The site on the arsenite efflux metallochaperone ArsD from Bacillaceae posed a problem of mixed chemistry. Greasy side chains lay among amides, charges and exposed backbone groups, so an antibody Fv had to cover the nonpolar surface while supplying partners for the polar atoms it buried. All structures and binding effects described here were predicted by computation, not measured.

Target sequence: MSKIRIYDPAMCCATGVCGPSVDPELTRVATAIFLLEKKNIDIARYNLGSEPQAFIDERKIQDLLNTKGTEALPAVMVDGEVKLEGRYPTNEEFAQWASIPVSELTKTETKSKGIELL

Starting Fv: VH: QVQLQQPGAELVKPGASVKLSCKASGYDVALYLINWVKQRPGQGLEWIGNINHYFDVLNYNEKFKRKATLTVDTSSSTAYMQLSSLTSDDSAVYYCVRPSSSKVKLAYWGQGTLVTVSA VL: DIVMTQAAPSVSVTPGESVSISCRSSKSLLDFNGNNNLYWFLQRPGQSPQLLIYRASNRFSGVPDRFSGSGSGTAFTLRISRVEAEDVGVYYCLQTVDTSDTFGAGTKLELK

Here is the predicted structure of the unmutated complex.
């Protein structure tokens, strides 16, 4: 089972989606992570603004930021290795790491139709 | 061993500013969040804000945004909080506080500095 | 801001008995990782506050096992069994779920 750790840049809230305007990229990522959690995938997320110690406690993340600065965020570790820097994973990348079909990461809107048939 | 050393008292006049120190020893002051907490005599605790020098993280309680300024001087291993435009409402004990780890926030407390604002 | 409410300003207990202190939040303190970001502190007379419980239910190093925390989301309880004279003081809860932390108003523990 893949172990996924997402190290977010500084944000004002723990959900990773904050501010007066909704960023579709951040909304997509939050949705994907929520769906992965519901599938019992070992995924966790850390916010530099509220949890800078988590970034220091992970040596590879500390070293990354020491050499490249906070512009290397967001950073993603999978099974103890840094796999992404400077951007969030695509739904395809999430699906690959979790060994699930990518369609599972966009299904929340279509589930209401299945509920009607029950 | 981790220690946060604060002066015991500061006597200041209304309208002045004061810069409170928190000398860190036993660790690198730049690496950990330093929190500041206010306690007026006989009253409860109020969180003021925190700072992490290593990542330039700075958070303020909105109530204190125009009152407090948080800084860290790595060369002296000291965190500072400057309080401006002092009034009697600023008379309080002020604590600096750091986590023990990423999981355990506000674990190590300084002894506090009593600020007395008196004409 | 998240409002933290400790409804009881004080509680009295007979030495050796148990007491519970309540804390409620205006919003859930669960973070995305499933941790309840609720902390408990004791401030004894004339001392700095000391951490007792982190993340709702974990005892900090050196804290006796007669202190226990429970609860989730918006409602939390600190239980003190076999209360001793050294337990006298003010108990504060703290939320630290976002970038802005908030203390409850405190609950004073007194002996009967």
């Amino acid at each position: 089972m893949s172990k996924i750790r997402i190290y977010d840049p500084a944000m004002c809230c723990a959900t990773g989606v904050c501010g007066p305007s909704v960023d579709p990229e951040l909304t997509r990522v939050a949705t994907a992570i929520f769906l992965l959690e519901k599938k019992n995938i070992d995924i966790a997320r850390y916010n530099l603004g509220s949890e800078p110690q988590a970034f220091i406690d992970e040596r590879k993340i500390q070293d990354l930021l020491n050499t490249k600065g906070t512009e290397a965020l967001p950073a993603v570790m999978v099974d103890g290795e840094v796999k992404l820097e400077g951007r969030y994973p695509t739904n395809e990348e999430f699906a690959q790491w979790a060994s699930i079909p990518v369609s599972e990461l966009t299904k929340t809107e279509t589930k209401s139709k299945g509920i009607e048939l029950l | 061993q981790v220690q946060l050393q604060q002066p015991g008292a500061e006597l200041v006049k209304p309208g002045a500013s004061v810069k409170l120190s928190c000398k860190a020893s036993g660790y690198d002051v730049a690496l950990y969040l330093i929190n500041w907490v206010k306690q007026r005599p006989g009253q409860g605790l109020e969180w003021i804000g925190n700072i992490n020098h290593y990542f330039d993280v700075l958070n303020y309680n909105e109530k204190f945004k125009r009152k407090a300024t948080l800084t860290v001087d790595t060369s002296s291993s000291t965190a500072y909080m400057q309080l401006s435009s002092l009034t009697s409402d600023d008379s309080a004990v002020y604590y600096c506080v750091r986590p023990s780890s990423s999981k355990v926030k506000l674990a190590y407390w300084g002894q506090g500095t009593l600020v007395t604002v008196s004409a | 801001d998240i409002v933290m409410t400790q409804a009881a300003p004080s509680v009295s207990v007979t030495p050796g008995e148990s007491v519970s202190i309540s804390c409620r939040s205006s919003k859930s303190l669960l973070d995305f990782n499933g941790n309840n970001n609720l902390y408990w502190f004791l401030q004894r007379p004339g001392q700095s506050p000391q951490l007792l419980i982190y993340r709702a239910s974990n005892r900090f190093s050196g804290v006796p096992d007669r202190f226990s925390g429970s609860g989730s989301g918006t409602a939390f309880t600190l239980r003190i069994s076999r209360v001793e004279a050294e337990d006298v003081g003010v108990y504060y809860c703290l939320q630290t779920v976002d970038t802005s932390d908030t203390f409850g108003a405190g609950t004073k523990l007194e002996l009967k």

Binder residues are marked HC (heavy chain) or LC (light chain), numbered sequentially along each chain; unmarked residues are the target's. In the starting design, the first baseline, HC Phe55 rested against Leu48, Pro52, Phe55, Ile56 and Leu65, while the light chain met the strand around Arg45.

The first candidate, HC Tyr32Asn/LC Asn33Phe, was far less likely to bind, by the model. HC Tyr32 had lain against Gln53, and LC Asn33 had hydrogen-bonded to the Arg45 backbone, which a phenyl ring cannot do. No reliable pose emerged to show the new contacts.

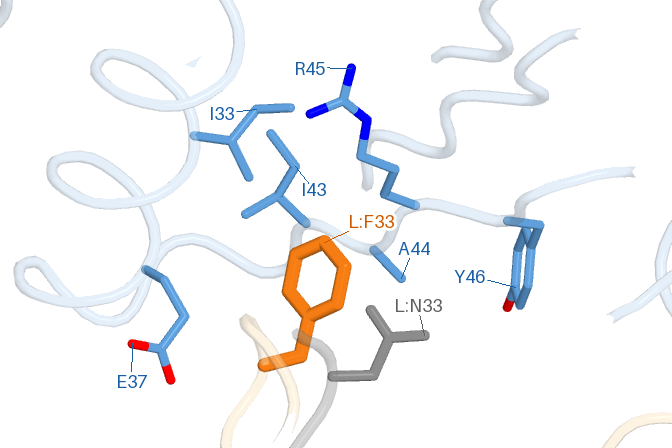
LC Asn33Phe near Ala44 and Arg45, with the old side chain gray, the new one orange and target residues blue. The close-ups each come from a single predicted structure, whose polar contacts are dashed; the discussion ignores those that don't recur across predictions.

HC Leu31Phe/HC Tyr54Leu ranked lower than the baseline. HC Phe31 traded Ile56 for Gln62 and a main-chain bond to Gln53. HC Leu54 touched Asn66 but could not hydrogen-bond to it as tyrosine had, and HC Phe55 lost Pro52. These losses may have outweighed new bonds elsewhere.

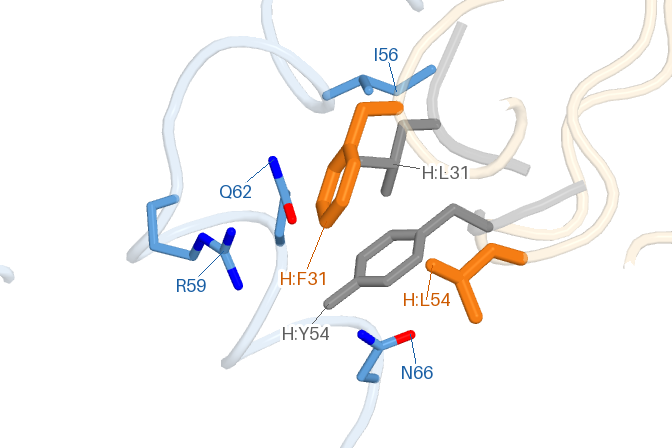
HC Leu31Phe/HC Tyr54Leu near Ile56, Gln62 and Asn66, with the old binder laid onto the new pose.

HC Tyr54Lys/LC Phe32Tyr ranked higher and became the baseline. The lysine, a polar tip on a flexible hydrocarbon stem, kept the Asn66 bond and leaned on Ile56 instead of Gln62. LC Tyr32 added Ala14 to its Arg45 contact. Gln53 also gained bonds from the backbones of HC Leu31 and HC Leu33, and packing from HC Pro99. Neither replacement could be credited alone.

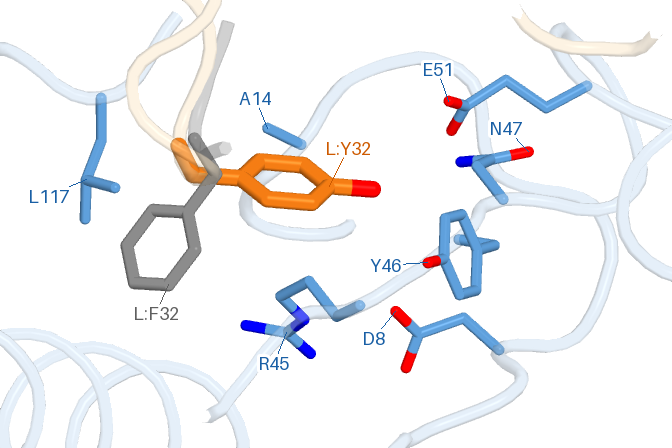
LC Phe32Tyr near Ala14 and Arg45.

HC Asn52His/HC Ser102Gln was more likely to bind, by the model, and was carried forward in turn. The histidine ring covered Ile56 as well as Pro52. Glutamine gave up serine's side-chain bond to Asp57 but kept the main-chain one, and reached beyond Gln53 and Ala54 to Glu51. Broader packing plausibly paid for bringing LC Asp31 near the similarly charged Glu51.

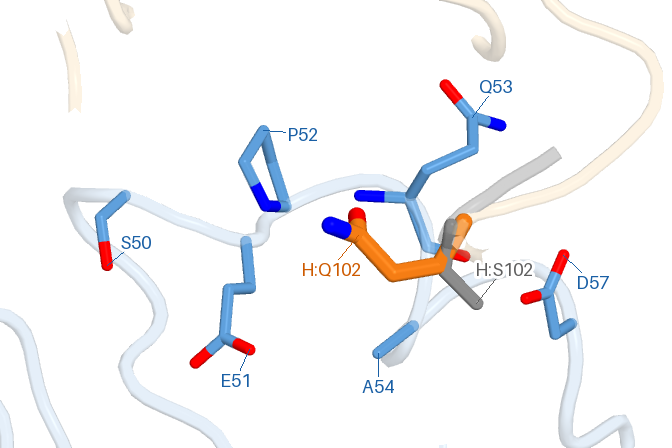
HC Ser102Gln near Glu51, Gln53, Ala54 and Asp57.

HC Tyr32Glu/LC Asn33Gln was expected to hurt greatly. Glutamate only grazed Gln53, where the ring had packed, and HC Leu31 lost its bond to that residue. The longer LC amide touched Ala44 and Tyr46 but missed the Arg45 backbone, suggesting that this bond depended on length as well as chemistry.

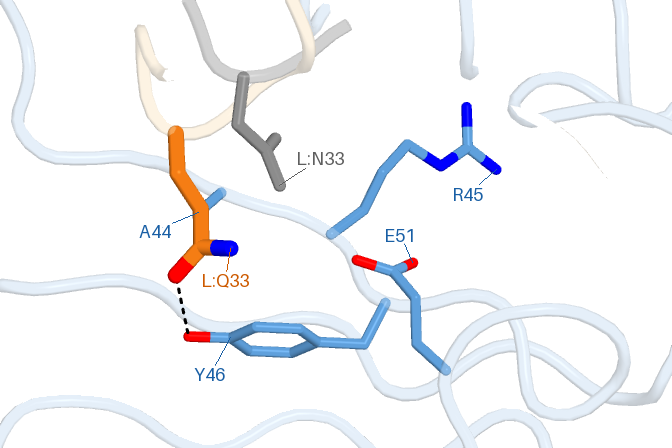
LC Asn33Gln near Ala44, Arg45 and Tyr46.

Two reversions, HC His52Asn/LC Tyr32Phe, ranked lower. Asparagine bonded to Gln53 but left Ile56, and phenylalanine kept only Thr15 of the tyrosine's contacts with Ala14, Thr15 and Arg45. Reduced coverage in both chains was a likely cause.

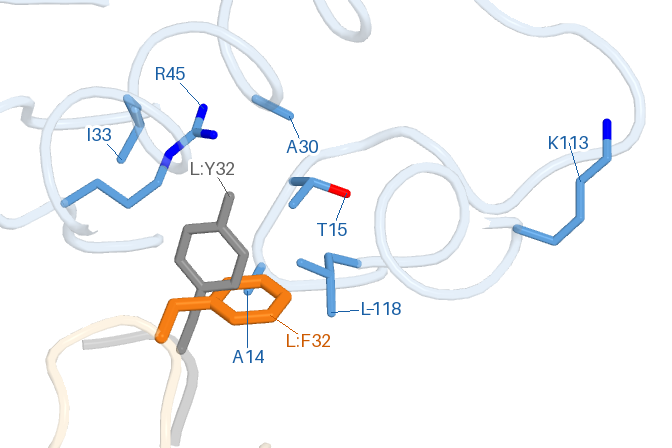
LC Tyr32Phe near Ala14, Thr15 and Arg45.

The model made HC Leu31Ser/LC Asn33Phe much less likely to bind. Serine preserved the main-chain bond to Gln53 but no longer reached Ile56. The phenyl ring spread over Ile33, Ile43, Ala44 and Arg45, yet this apparently could not offset the lost Ile56 packing and Arg45 backbone bond.

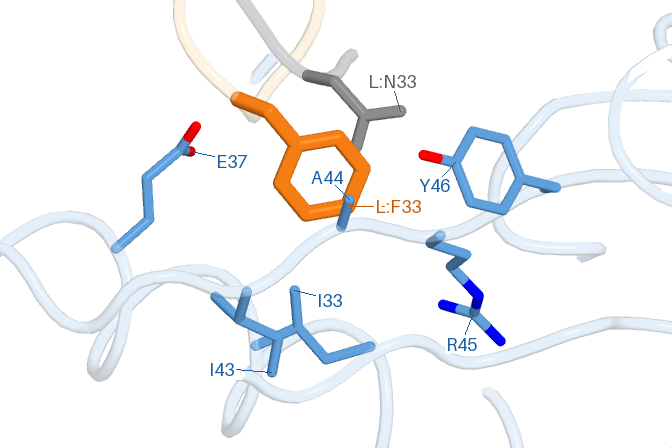
LC Asn33Phe near Ile33, Ile43, Ala44 and Arg45.

LC Tyr32Phe/LC Asn33Leu was expected to hurt. The ring left Ala14, Thr15 and Arg45 for Glu37. Leucine, though close to asparagine in size, kept the Ala44 contact without the hydrogen bond, so neither position still held Arg45.

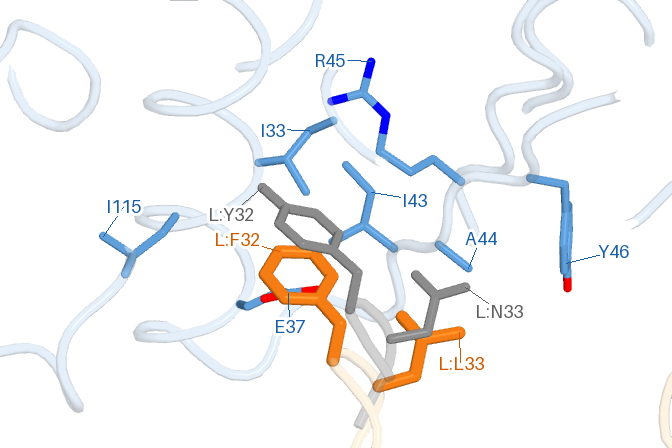
LC Tyr32Phe/LC Asn33Leu near Glu37, Ala44 and Arg45.

With HC Phe55Asn/HC Gln102Thr, the ranking fell steeply. Asparagine bonded to Gln62 but retained only Leu48 from the hydrophobic patch, a poor match for a small amide. Threonine exchanged glutamine's packing and Asp57 bond for a bond to the Ala54 backbone, and HC Lys54 released Asn66.

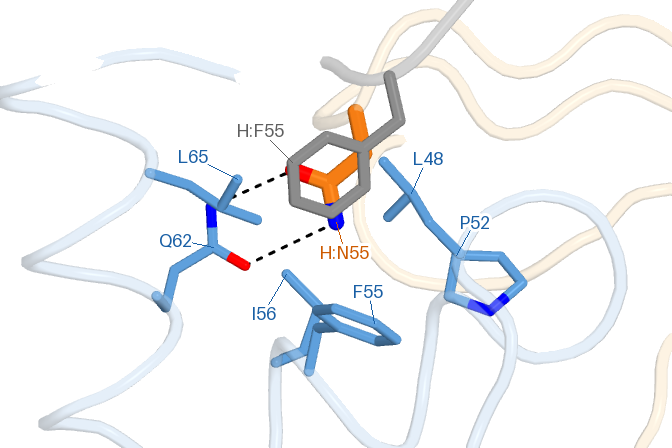
HC Phe55Asn near Leu48, Pro52, Phe55, Ile56, Gln62 and Leu65.

HC Tyr32Arg/HC Leu33Ile also ranked far lower. Arginine stayed against Gln53 and added a salt bridge to Asp57, while isoleucine kept leucine's Pro52 packing and main-chain bond to Gln53. The contacts did not explain the drop.

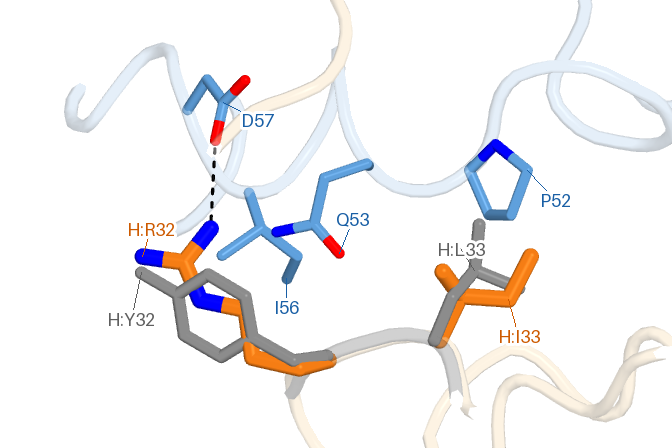
HC Tyr32Arg/HC Leu33Ile near Pro52, Gln53 and Asp57.

HC Phe55Leu/LC Tyr32Lys ranked about level with the baseline, which was retained. Leucine still covered Leu48, Pro52 and Ile56, though not Phe55 or Leu65. Lysine gave up Ala14 and Thr15, stayed on Arg45 and formed a salt bridge with Glu51. Either both replacements were tolerated or one offset the other.

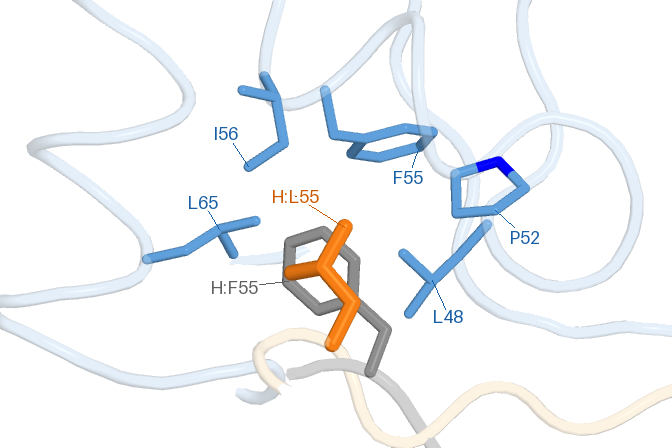
HC Phe55Leu near Leu48, Pro52, Phe55, Ile56 and Leu65.

HC Leu31Thr/HC Tyr32Phe was less likely to bind, by the model. Threonine kept leucine's contacts with Gln53 and Ile56, and the ring still met Gln53 without its hydroxyl. No lost contact accounted for the result.

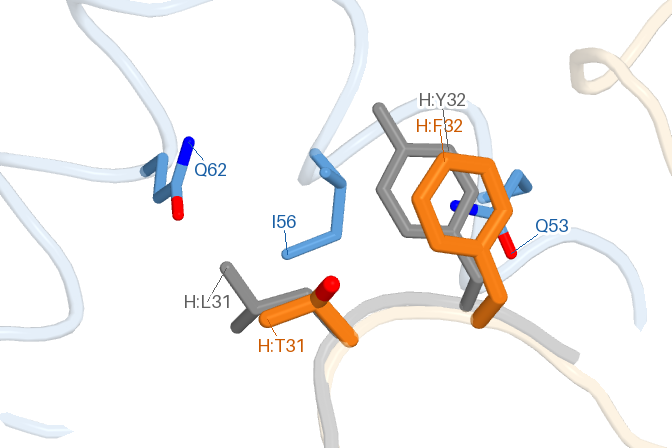
HC Leu31Thr/HC Tyr32Phe near Gln53 and Ile56.

For HC Gln102Arg/LC Thr99Ser, the ranking went down. Arginine left Glu51, bonded to Tyr46 and kept the main-chain link to Asp57, but formed no salt bridge. Serine, lacking threonine's methyl group, only brushed Gly49 and Ser50. Looser packing at Ser50 or an unpaired charge could have been responsible.

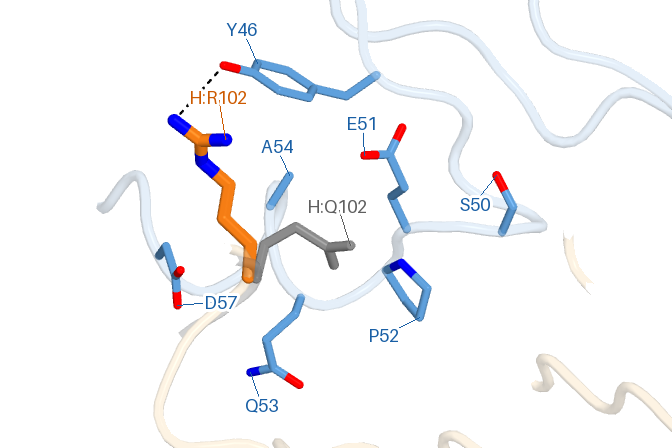
HC Gln102Arg near Tyr46, Glu51, Gln53, Ala54 and Asp57.

HC Leu33Tyr/HC Gln102Pro was expected to hurt severely, and no trustworthy pose was found. Proline lacks the backbone NH that had presumably bonded to Asp57, and tyrosine may have been too bulky for leucine's place against Pro52.

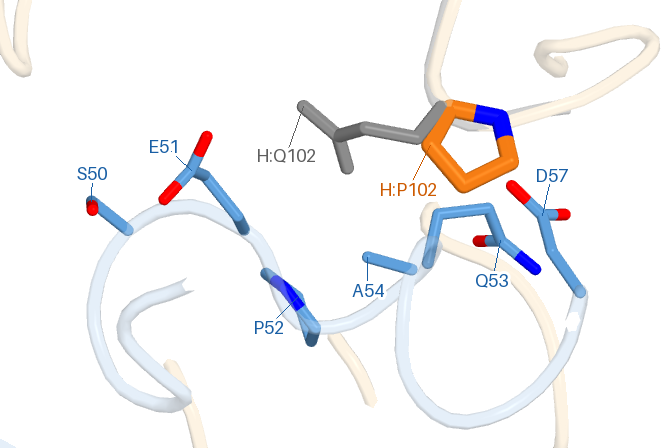
HC Gln102Pro near Gln53 and Asp57, with the variant laid onto the earlier design's pose.

HC Val57Leu/LC Tyr32Trp left the ranking essentially unchanged and was not adopted. Both larger side chains repeated their predecessors' contacts, leucine with Gly49 and Pro52, tryptophan with Ala14, Thr15 and Arg45. HC His52 exchanged Ile56 packing for a Gln53 bond. The extra bulk seemed to fit without reaching anything new.

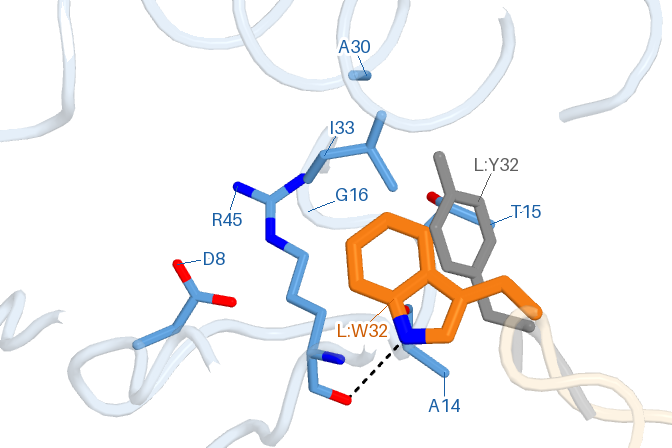
LC Tyr32Trp near Ala14, Thr15 and Arg45.

HC Tyr32His/HC Gln102Ser ranked lower. The smaller ring still lay on Gln53, and serine regained its side-chain bond to Asp57 while losing Glu51. The restored bond apparently did not make up for the reduced size of one or both side chains.

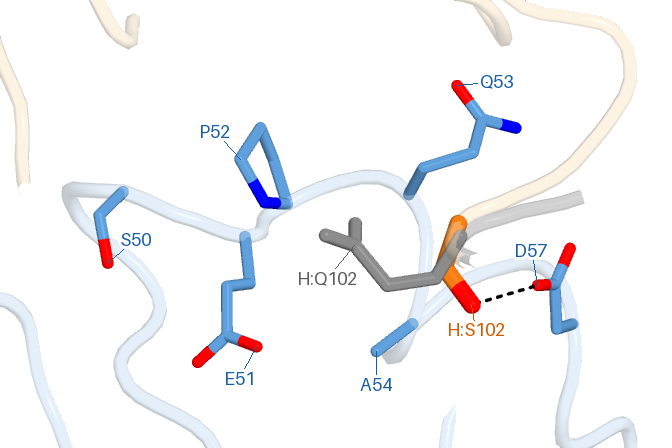
HC Gln102Ser near Glu51, Gln53, Ala54 and Asp57.

The best design overall carried HC Asn52His/HC Tyr54Lys/HC Ser102Gln/LC Phe32Tyr. It ranked far above the start, with a confidently predicted interface.

Final Fv: VH: QVQLQQPGAELVKPGASVKLSCKASGYDVALYLINWVKQRPGQGLEWIGNIHHKFDVLNYNEKFKRKATLTVDTSSSTAYMQLSSLTSDDSAVYYCVRPSSQKVKLAYWGQGTLVTVSA VL: DIVMTQAAPSVSVTPGESVSISCRSSKSLLDYNGNNNLYWFLQRPGQSPQLLIYRASNRFSGVPDRFSGSGSGTAFTLRISRVEAEDVGVYYCLQTVDTSDTFGAGTKLELK

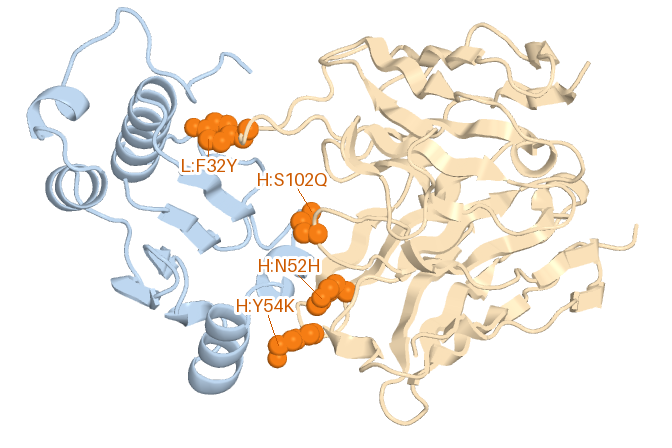
The whole final complex, with the target pale blue, the binder pale orange and side chains that differ from the start as orange spheres.

Because replacements came in pairs, preferences at single positions remained inferences. The predictions favored hydrophobic cover for the patch around Leu48, Pro52 and Ile56: phenylalanine or perhaps leucine at HC 55, supported by HC Leu31, HC Leu33 and HC His52. Around it they favored HC Tyr32 against Gln53, lysine at HC 54 bonding to Asn66, glutamine at HC 102 with its backbone free to bond to Asp57, and LC Thr99 against Ser50. At Arg45 they favored the short amide of LC Asn33, beside a large side chain with a polar group at LC 32, whether tyrosine, tryptophan or lysine.

The predictions argued against replacing HC Tyr32 or LC Asn33, since every candidate that did so ranked lower, and against a small polar residue at HC 55 or proline at HC 102. An added salt bridge or wider packing was not, by itself, a sign of better predicted binding.